Minibinder design against a Pectinatus DUF2292 protein

The target was a DUF2292 domain-containing protein from Pectinatus, possibly a single domain of it.

Target sequence: MVNGKNAAALSKINSSAMKIIKKLLREVFHGEITLIVQNSCLIQVERNEKIRLADIAKYDQYAAKAALIDYAPVCRKIQQEFSDLEYGNIVVIIKSGRVVQVERTEKHRFQGFTGMDGEGI

Starting binder sequence: SSEIARRRRAGLLSPEEEAEVEREEAILEAYEEMVVGKFDGMAAYVRKDFRRRVARGDPGAESDALATLARLEAQEDADLAEVREMKAELQ

Predicted structure:
Amino acid sequence: MVNGKNAAALSKINSSAMKIIKKLLREVFHGEITLIVQNSCLIQVERNEKIRLADIAKYDQYAAKAALIDYAPVCRKIQQEFSDLEYGNIVVIIKSGRVVQVERTEKHRFQGFTGMDGEGI
Amino acid sequence: SSEIARRRRAGLLSPEEEAEVEREEAILEAYEEMVVGKFDGMAAYVRKDFRRRVARGDPGAESDALATLARLEAQEDADLAEVREMKAELQ
């Protein structure tokens, strides 16, 4: 059970993966970052981004603004949502360079919350 | 090379550690592909805009496009260099 990088638990996001997530948070102006979790492990990070010509022209402005943002609260939220997720997704929604929502979806069986698998209330 | 890479080369990683390193490598490889794809797409948009501005006689079209492409290339190079370093730490 011992991992040289993680003394506490196997449910932590690895430092390399967290670095990538932070880079995506700074880079995505409009879109989503999806973390795919299986067996309590982060197995894939996806980006769905809308890039417009006007955004390319302002790229330096957006990058400079992103450099001033403290993403530590968002990263803590992502880590919290990951810590007890066995199967499912964590989706970070970004609008105008700001994180507006962090969503969590469990894909296993229904566990008392009705939003899984399309059965919603 | 990192300590995990040294232990890996020595055959000292547990099966769980090996699987975790492989997942980290897959995430890094996917991100590298994302970087290349994003900058290729942005460069294509810049070149299309350049051609449109030239067609309408815009005298600043060439200098603007070259400046933007140079900034995009520098940004891509920096991102790829960082990913290369991260990948090297796992090898």

All structures and changes in binding described here were computed, not measured.

Step 1 introduced E16Y, E20N and M34W into the starting design, the initial reference, and predicted binding was greatly reduced. The binder's Glu16 had no stable contact, but its Glu20 had hydrogen-bonded to target Asn14. Its Met34 had lain against target Glu46 and Arg47, with a backbone hydrogen bond to the latter. The variant could not be placed reliably on the target. A bulky tryptophan may not fit where flexible methionine did, though any of the substitutions could have been responsible.

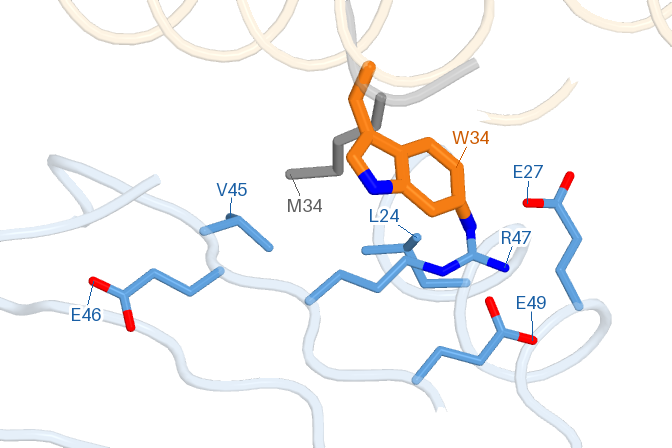
M34W near target Leu24, Val45, Glu46 and Arg47, with the old side chain in gray, the new one in orange and target residues in blue. Dashes in these pictures mark polar contacts in a single prediction; the text follows the consensus of the predictions, so the two can differ.

Step 2, P59E with D79Q, was predicted to bind more tightly. Binder position 59, in a loop, stayed clear of the target. Asp79 in the binder's helix 3 had formed a salt bridge with target Lys23 but also sat near the like charge of target Glu27. Neutral Gln79 only grazed both, while binder Lys38 gained packing on target Glu49 and Tyr59 and a hydrogen bond to that tyrosine. Relief of repulsion may have outweighed the lost salt bridge, although neither substitution was tested alone. The variant became the reference.

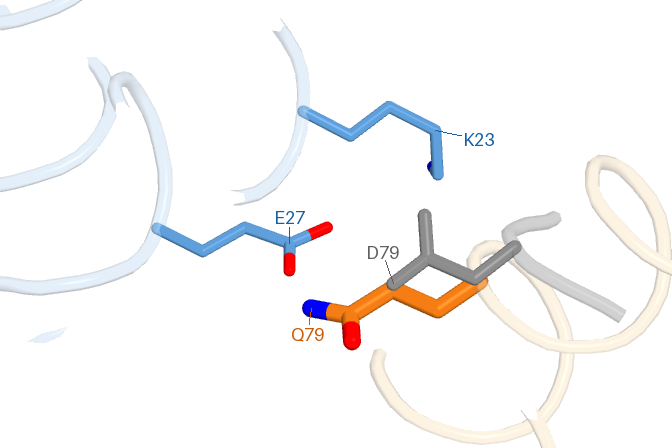
D79Q beside target Lys23 and Glu27.

Step 3 made R23E alone and scored far below the reference. Arg23 in the binder's helix 2 had rested on Cys41 and Ile43 of a target strand, and with glutamate there the model found no dependable complex. Both partners are uncharged, so the loss may reflect arginine's longer reach, or the extra negative charge beside the binder's own Glu20 and Glu24.

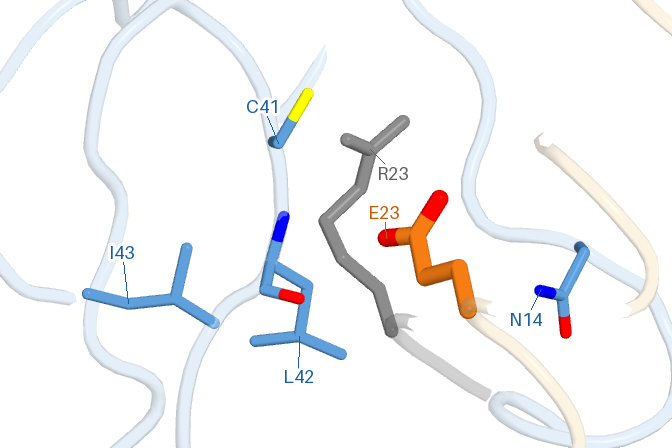
R23E with target Asn14, Cys41, Leu42 and Ile43.

With E20R, R23F and D49V in step 4, predicted binding was reduced. The original binder residues had held target Asn14, Cys41 and Ile43 at one end of helix 2 and target Leu53 toward the other. The binder now docked differently, and none of the replacements kept a contact. Loosening both ends together may have let the helix shift.

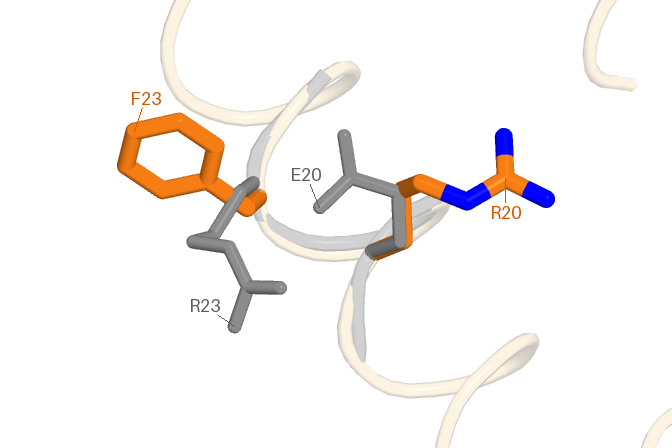
R23F and E20R, with the old binder laid onto the new pose and no target residue close enough to draw.

Step 5 combined R23Y, Y31E and D49S and scored below the reference. Binder Tyr23 packed on target Leu42 and Ile43 and hydrogen-bonded to the Leu42 backbone, while binder Ser49 lost target Leu53. The binder's Tyr31 had covered target Ile20, Lys23 and Leu24 and hydrogen-bonded to target Glu27. Glutamate instead formed salt bridges with target Lys23 and Arg47, but brought its charge close to Glu27. The binder's Glu24, Ile27 and Lys38 also lost contacts. The new salt bridges were apparently poor compensation for the lost packing.

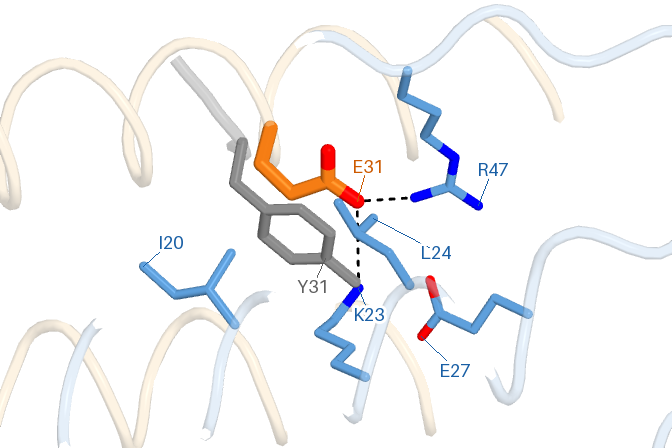
Y31E among target Ile20, Lys23, Leu24, Glu27 and Arg47.

R23E, Q75L and A88R, made in step 6, were predicted to bind much more weakly, and gave no trustworthy placement. Binder Ala88 had no lasting contact. Binder Gln75 had packed on target Tyr59 and hydrogen-bonded to target Asp60, a bond that a leucine side chain cannot make. Since R23E had been enough to unsettle the modelled complex, little could be learned about the other two.

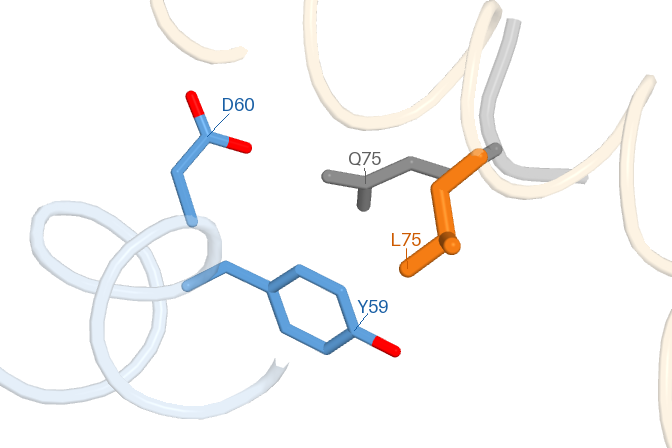
Q75L next to target Tyr59 and Asp60.

Step 7 was the single substitution Q75H, and predicted binding was greatly improved. Like the glutamine, histidine packed on target Tyr59 and hydrogen-bonded to target Asp60. Around it, binder Leu72 came to rest on that tyrosine and binder Lys38 let go of it. The contacts do not fully explain so large a gain, but a flat, rigid ring may sit better against tyrosine while still offering aspartate a hydrogen-bond donor. This design became the reference.

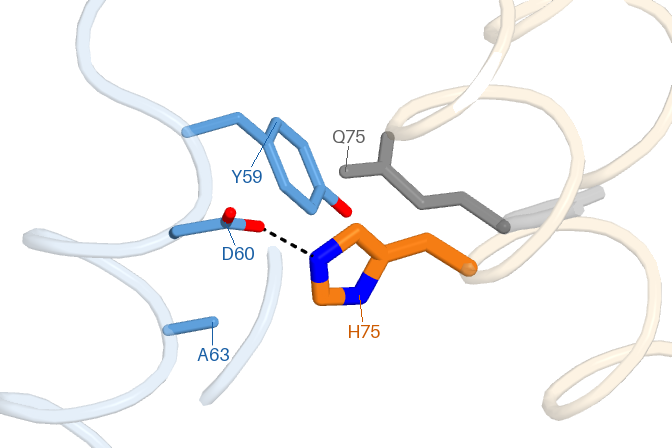
Q75H with target Tyr59, Asp60 and Ala63.

In step 8, R52I, H75Q and Q79N together scored below the new reference. Binder position 52 remained out of contact. The restored Gln75 only brushed target Tyr59 and made no bond to target Asp60. In the reference, binder Gln79 had packed on target Glu27 and hydrogen-bonded to Tyr59, whereas the shorter asparagine hardly reached the target. Binder Phe39 and Leu72 also left Tyr59, although binder Glu20 gained packing on target Asn14. The result was consistent with close packing around the tyrosine being valuable.

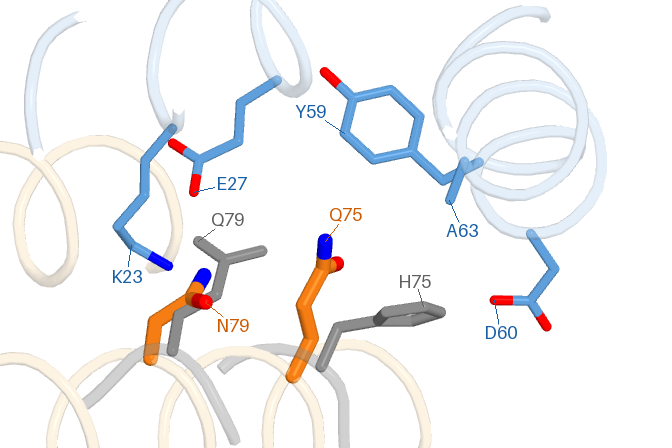
H75Q and Q79N with target Lys23, Glu27, Tyr59, Asp60 and Ala63.

Predicted binding was sharply reduced by Y31N and L72A in step 9. Binder Tyr31 had spanned target Ile20, Lys23, Leu24 and Glu27, and binder Leu72 had leaned on target Ile56 and Tyr59. Neither smaller replacement held a contact, and the binder took another orientation. Stripping hydrophobic surface from both binding helices at once was the likely cause.

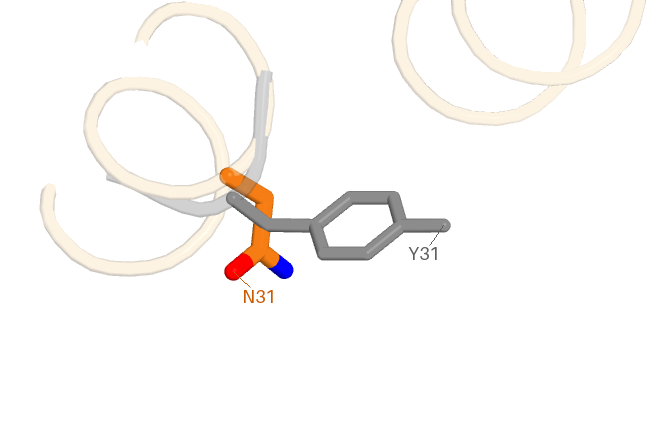
Y31N, with the old binder laid onto the new pose and no target residue within drawing range.

Step 10 brought in E20D, D49Y and T68F, and the variant was predicted to bind more weakly. Binder Tyr49 packed on target Leu53 as the aspartate had, and binder Phe68 lay on target Ile56 and Ala57, where threonine had only skimmed Ile56. However, the shorter Asp20 lost the hydrogen bond to target Asn14, and binder Arg23 came off target Ile43. Added aromatic surface at one edge seemingly did not offset losses at the other.

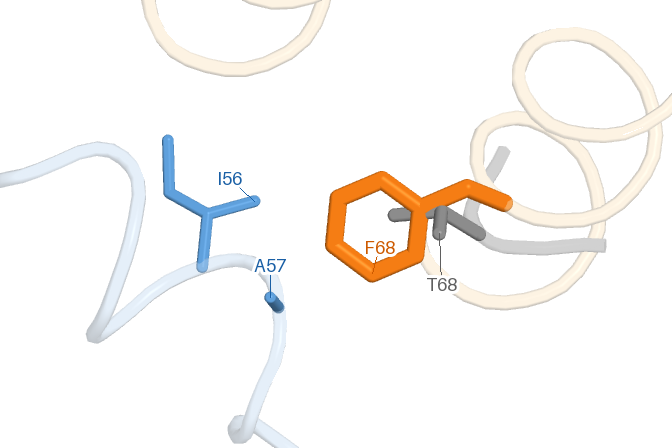
T68F against target Ile56 and Ala57.

Y31A, Y45M and M86Q in step 11 scored far below the reference. Besides the binder's Tyr31, these removed its Tyr45, which had lain over target Arg52, Leu53 and Ile56, and its Met86, which had covered target Ser16, Lys19 and Ile20. The binder moved, and none of the new residues engaged the target. Losing two of the side chains around target Ile20 plausibly contributed.

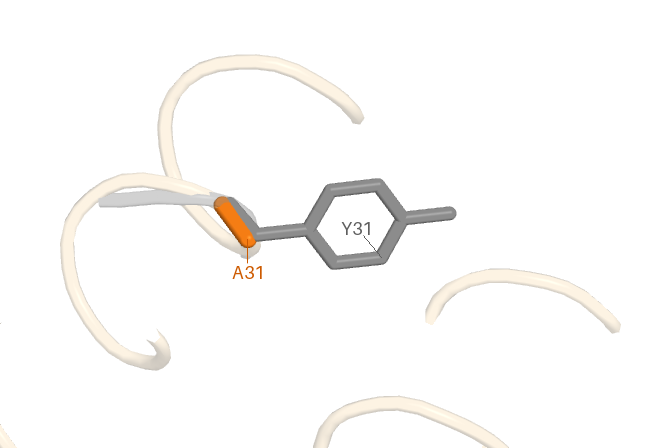
Y31A, with the old binder superposed on the new pose and no target residue near enough to show.

Step 12 tried E20D, I27H and V46I, and predicted binding was much reduced. Binder Ile27 had nestled against target Ile20 and Leu42, binder Glu20 had bonded to target Asn14, and binder Val46 had just reached target Ile56. The binding mode changed and all of these contacts vanished. Polar histidine seemed a poor match for aliphatic partners, though its effect was not isolated.

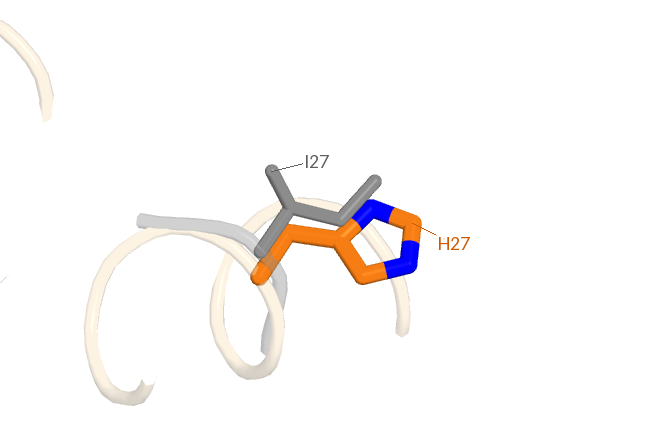
I27H, with the old binder laid onto the new pose and no target residue close enough to appear.

The step 13 variant, carrying K38E, Y45R and R52Y, was predicted to bind far more weakly. Binder Lys38 had formed a salt bridge with target Glu49, hydrogen-bonded to the backbone of target Glu27 and packed on target Ile51. Glutamate would be expected to repel Glu49 and cannot donate that hydrogen bond, while arginine at binder position 45 would put a charge against target Leu53 and Ile56. The binder settled differently, with none of the new side chains in steady contact.

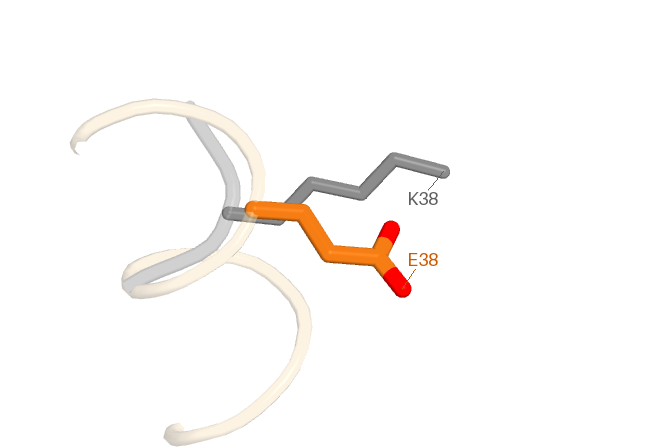
K38E, with the old binder overlaid on the new pose and no target residue in drawing range.

Step 14, with R23K, Y45N and H75E, also scored well below the reference. The binder was repositioned, and the substituted sites lost their target partners: Cys41 and Ile43 for position 23, Arg52, Leu53 and Ile56 for position 45, and Tyr59 and Asp60 for position 75. Glutamate facing Asp60 would replace a hydrogen bond with repulsion, and asparagine offers little hydrophobic surface, so the mild change to lysine could not be judged.

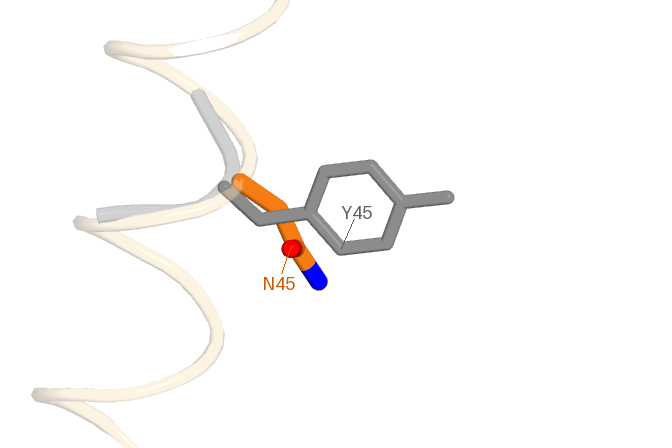
Y45N, with the old binder laid onto the new pose and no target residue near enough to draw.

M34L, K38M and L72I followed in step 15, and predicted binding was greatly reduced. Binder Met34 had packed on target Leu24, Glu46 and Arg47, binder Lys38 had bonded to target Glu27 and Glu49, and binder Leu72 had touched target Ile56 and Tyr59. None of this survived in the altered docking. The substitutions roughly preserved size, which suggested that lysine's charge or the exact side-chain shapes mattered.

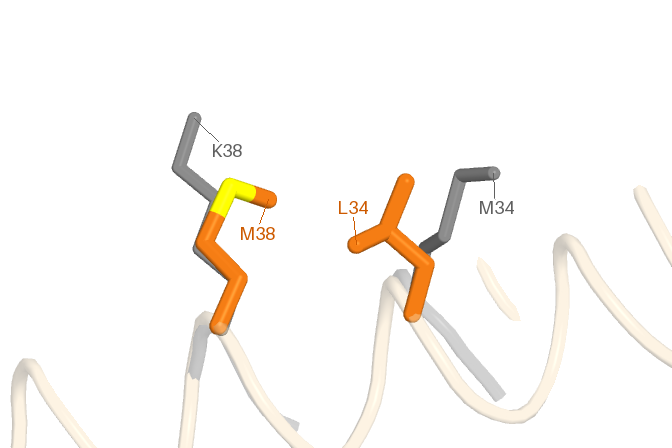
K38M and M34L, with the old binder superposed on the new pose and no target residue close enough to show.

Step 16 changed only I27F and was predicted to bind much more weakly. The binder's isoleucine had fitted against target Ile20 and Leu42, between a helix and a strand, and with phenylalanine no convincing complex emerged. Hydrophobicity alone was evidently insufficient, probably because the site was too tight for a ring.

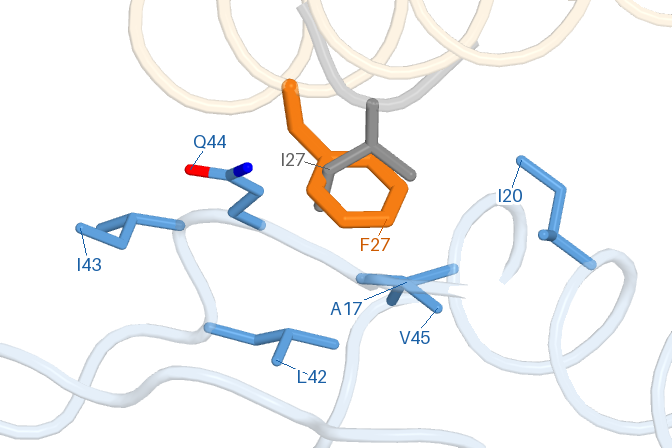
I27F among target Ala17, Ile20, Leu42, Ile43, Gln44 and Val45.

M42P, made alone in step 17, scored far below the reference. Binder Met42 had reached target Ile51, Ile56 and Tyr59, and the variant had no reliable position on the target. Proline lacks both that reach and the backbone NH needed within a helix, so it probably cost packing and distorted helix 2.

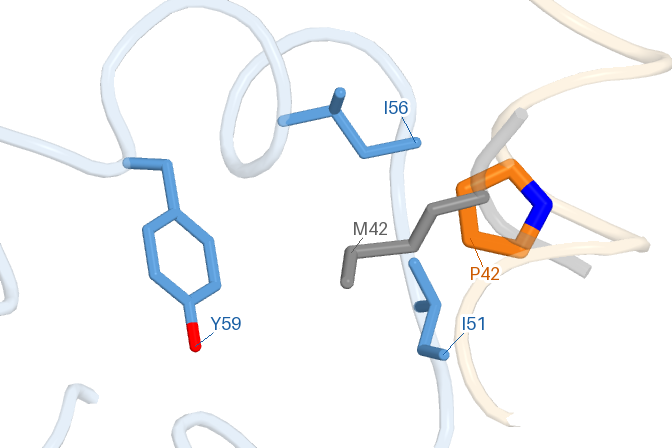
M42P near target Ile51, Ile56 and Tyr59, with the variant laid onto the earlier design's pose.

After A30G in step 18, predicted binding was essentially unchanged. Neither residue at this helix 2 position touched the target consistently, and binder Glu20 picked up packing on target Asn14. Glycine tends to destabilize helices, but it appeared tolerated here. The reference was kept.

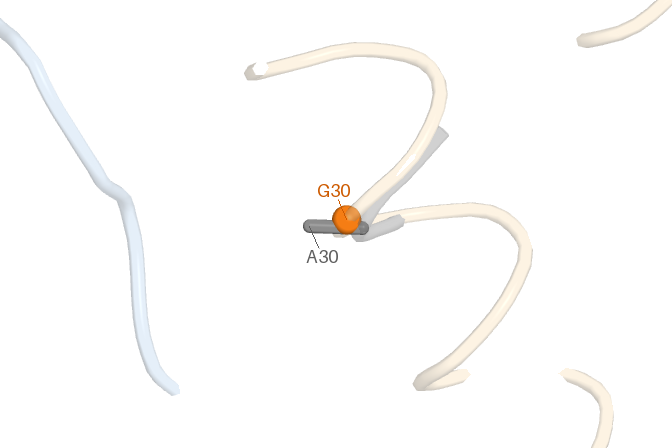
A30G, with no target residue close enough to draw.

Step 19 combined F39A, Y45I and T68I and was predicted to bind more tightly. Binder Ala39 gave up phenylalanine's contact with target Tyr59, and binder Ile68, like threonine, only grazed target Ile56. Binder Ile45 kept target Leu53 and Ile56 and exchanged target Arg52 for Ile51, giving it wholly aliphatic partners. Binder Gln79 traded its packing on target Glu27 and its bond to Tyr59 for a hydrogen bond to Glu27. A better hydrophobic match at position 45 was plausible, but no substitution could be credited separately. All were kept.

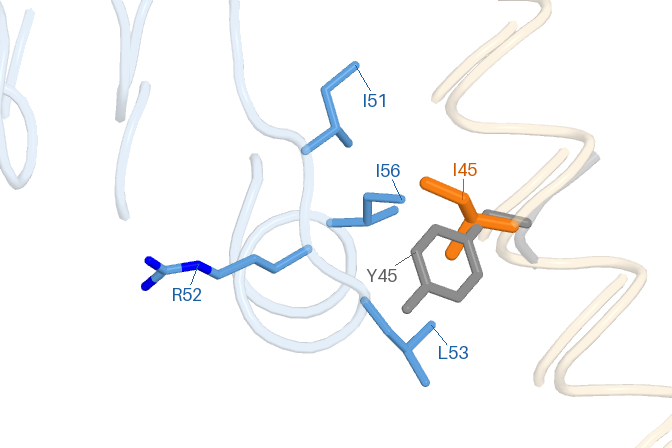
Y45I with target Ile51, Arg52, Leu53 and Ile56.

That variant was the best overall. It carried F39A, Y45I, P59E, T68I, Q75H and D79Q, had a confidently modelled interface and was predicted to bind far more tightly than the starting design.

Final binder sequence: SSEIARRRRAGLLSPEEEAEVEREEAILEAYEEMVVGKADGMAAIVRKDFRRRVARGDEGAESDALAILARLEAHEDAQLAEVREMKAELQ

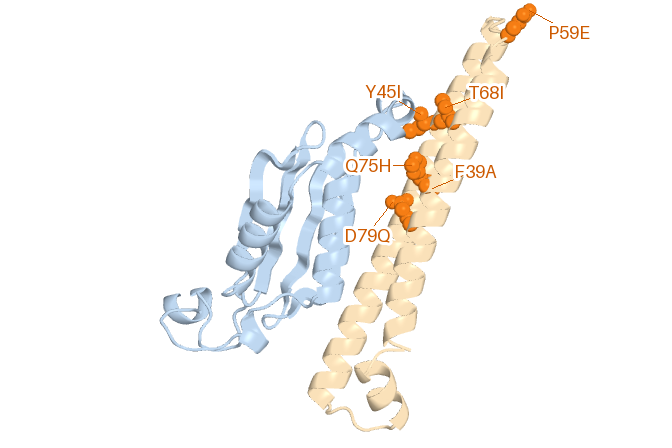
The final complex, with the target in pale blue, the binder in pale orange and side chains that differ from the start as orange spheres.

For this target, the predictions favored closely fitted hydrophobic side chains along the binder's helix 2. Ile27, Tyr31 and Met34, helped by Met86 from helix 3, covered the target surface around Ile20, Leu24, Leu42 and Val45. Binder Met42, Ile45 and Leu72 covered the patch formed by target Ile51, Leu53, Ile56 and Tyr59.

Among polar binder residues, the clearest preference was for a ring that can donate a hydrogen bond at position 75, with histidine meeting target Tyr59 and Asp60. The favored designs also had positive Lys38 facing target Glu49, neutral Gln79 beside target Glu27, and the long side chains of Glu20 and Arg23 reaching target Asn14 and the strand at Cys41 and Ile43.

Single substitutions argued against glutamate at binder position 23, phenylalanine at 27 and proline at 42. Less certainly, since the evidence came from combined substitutions, the predictions disfavored shortening binder Glu20, replacing Tyr31 with a small or charged residue, removing the positive charge at 38, putting a polar residue at 45 and placing an acid at 75.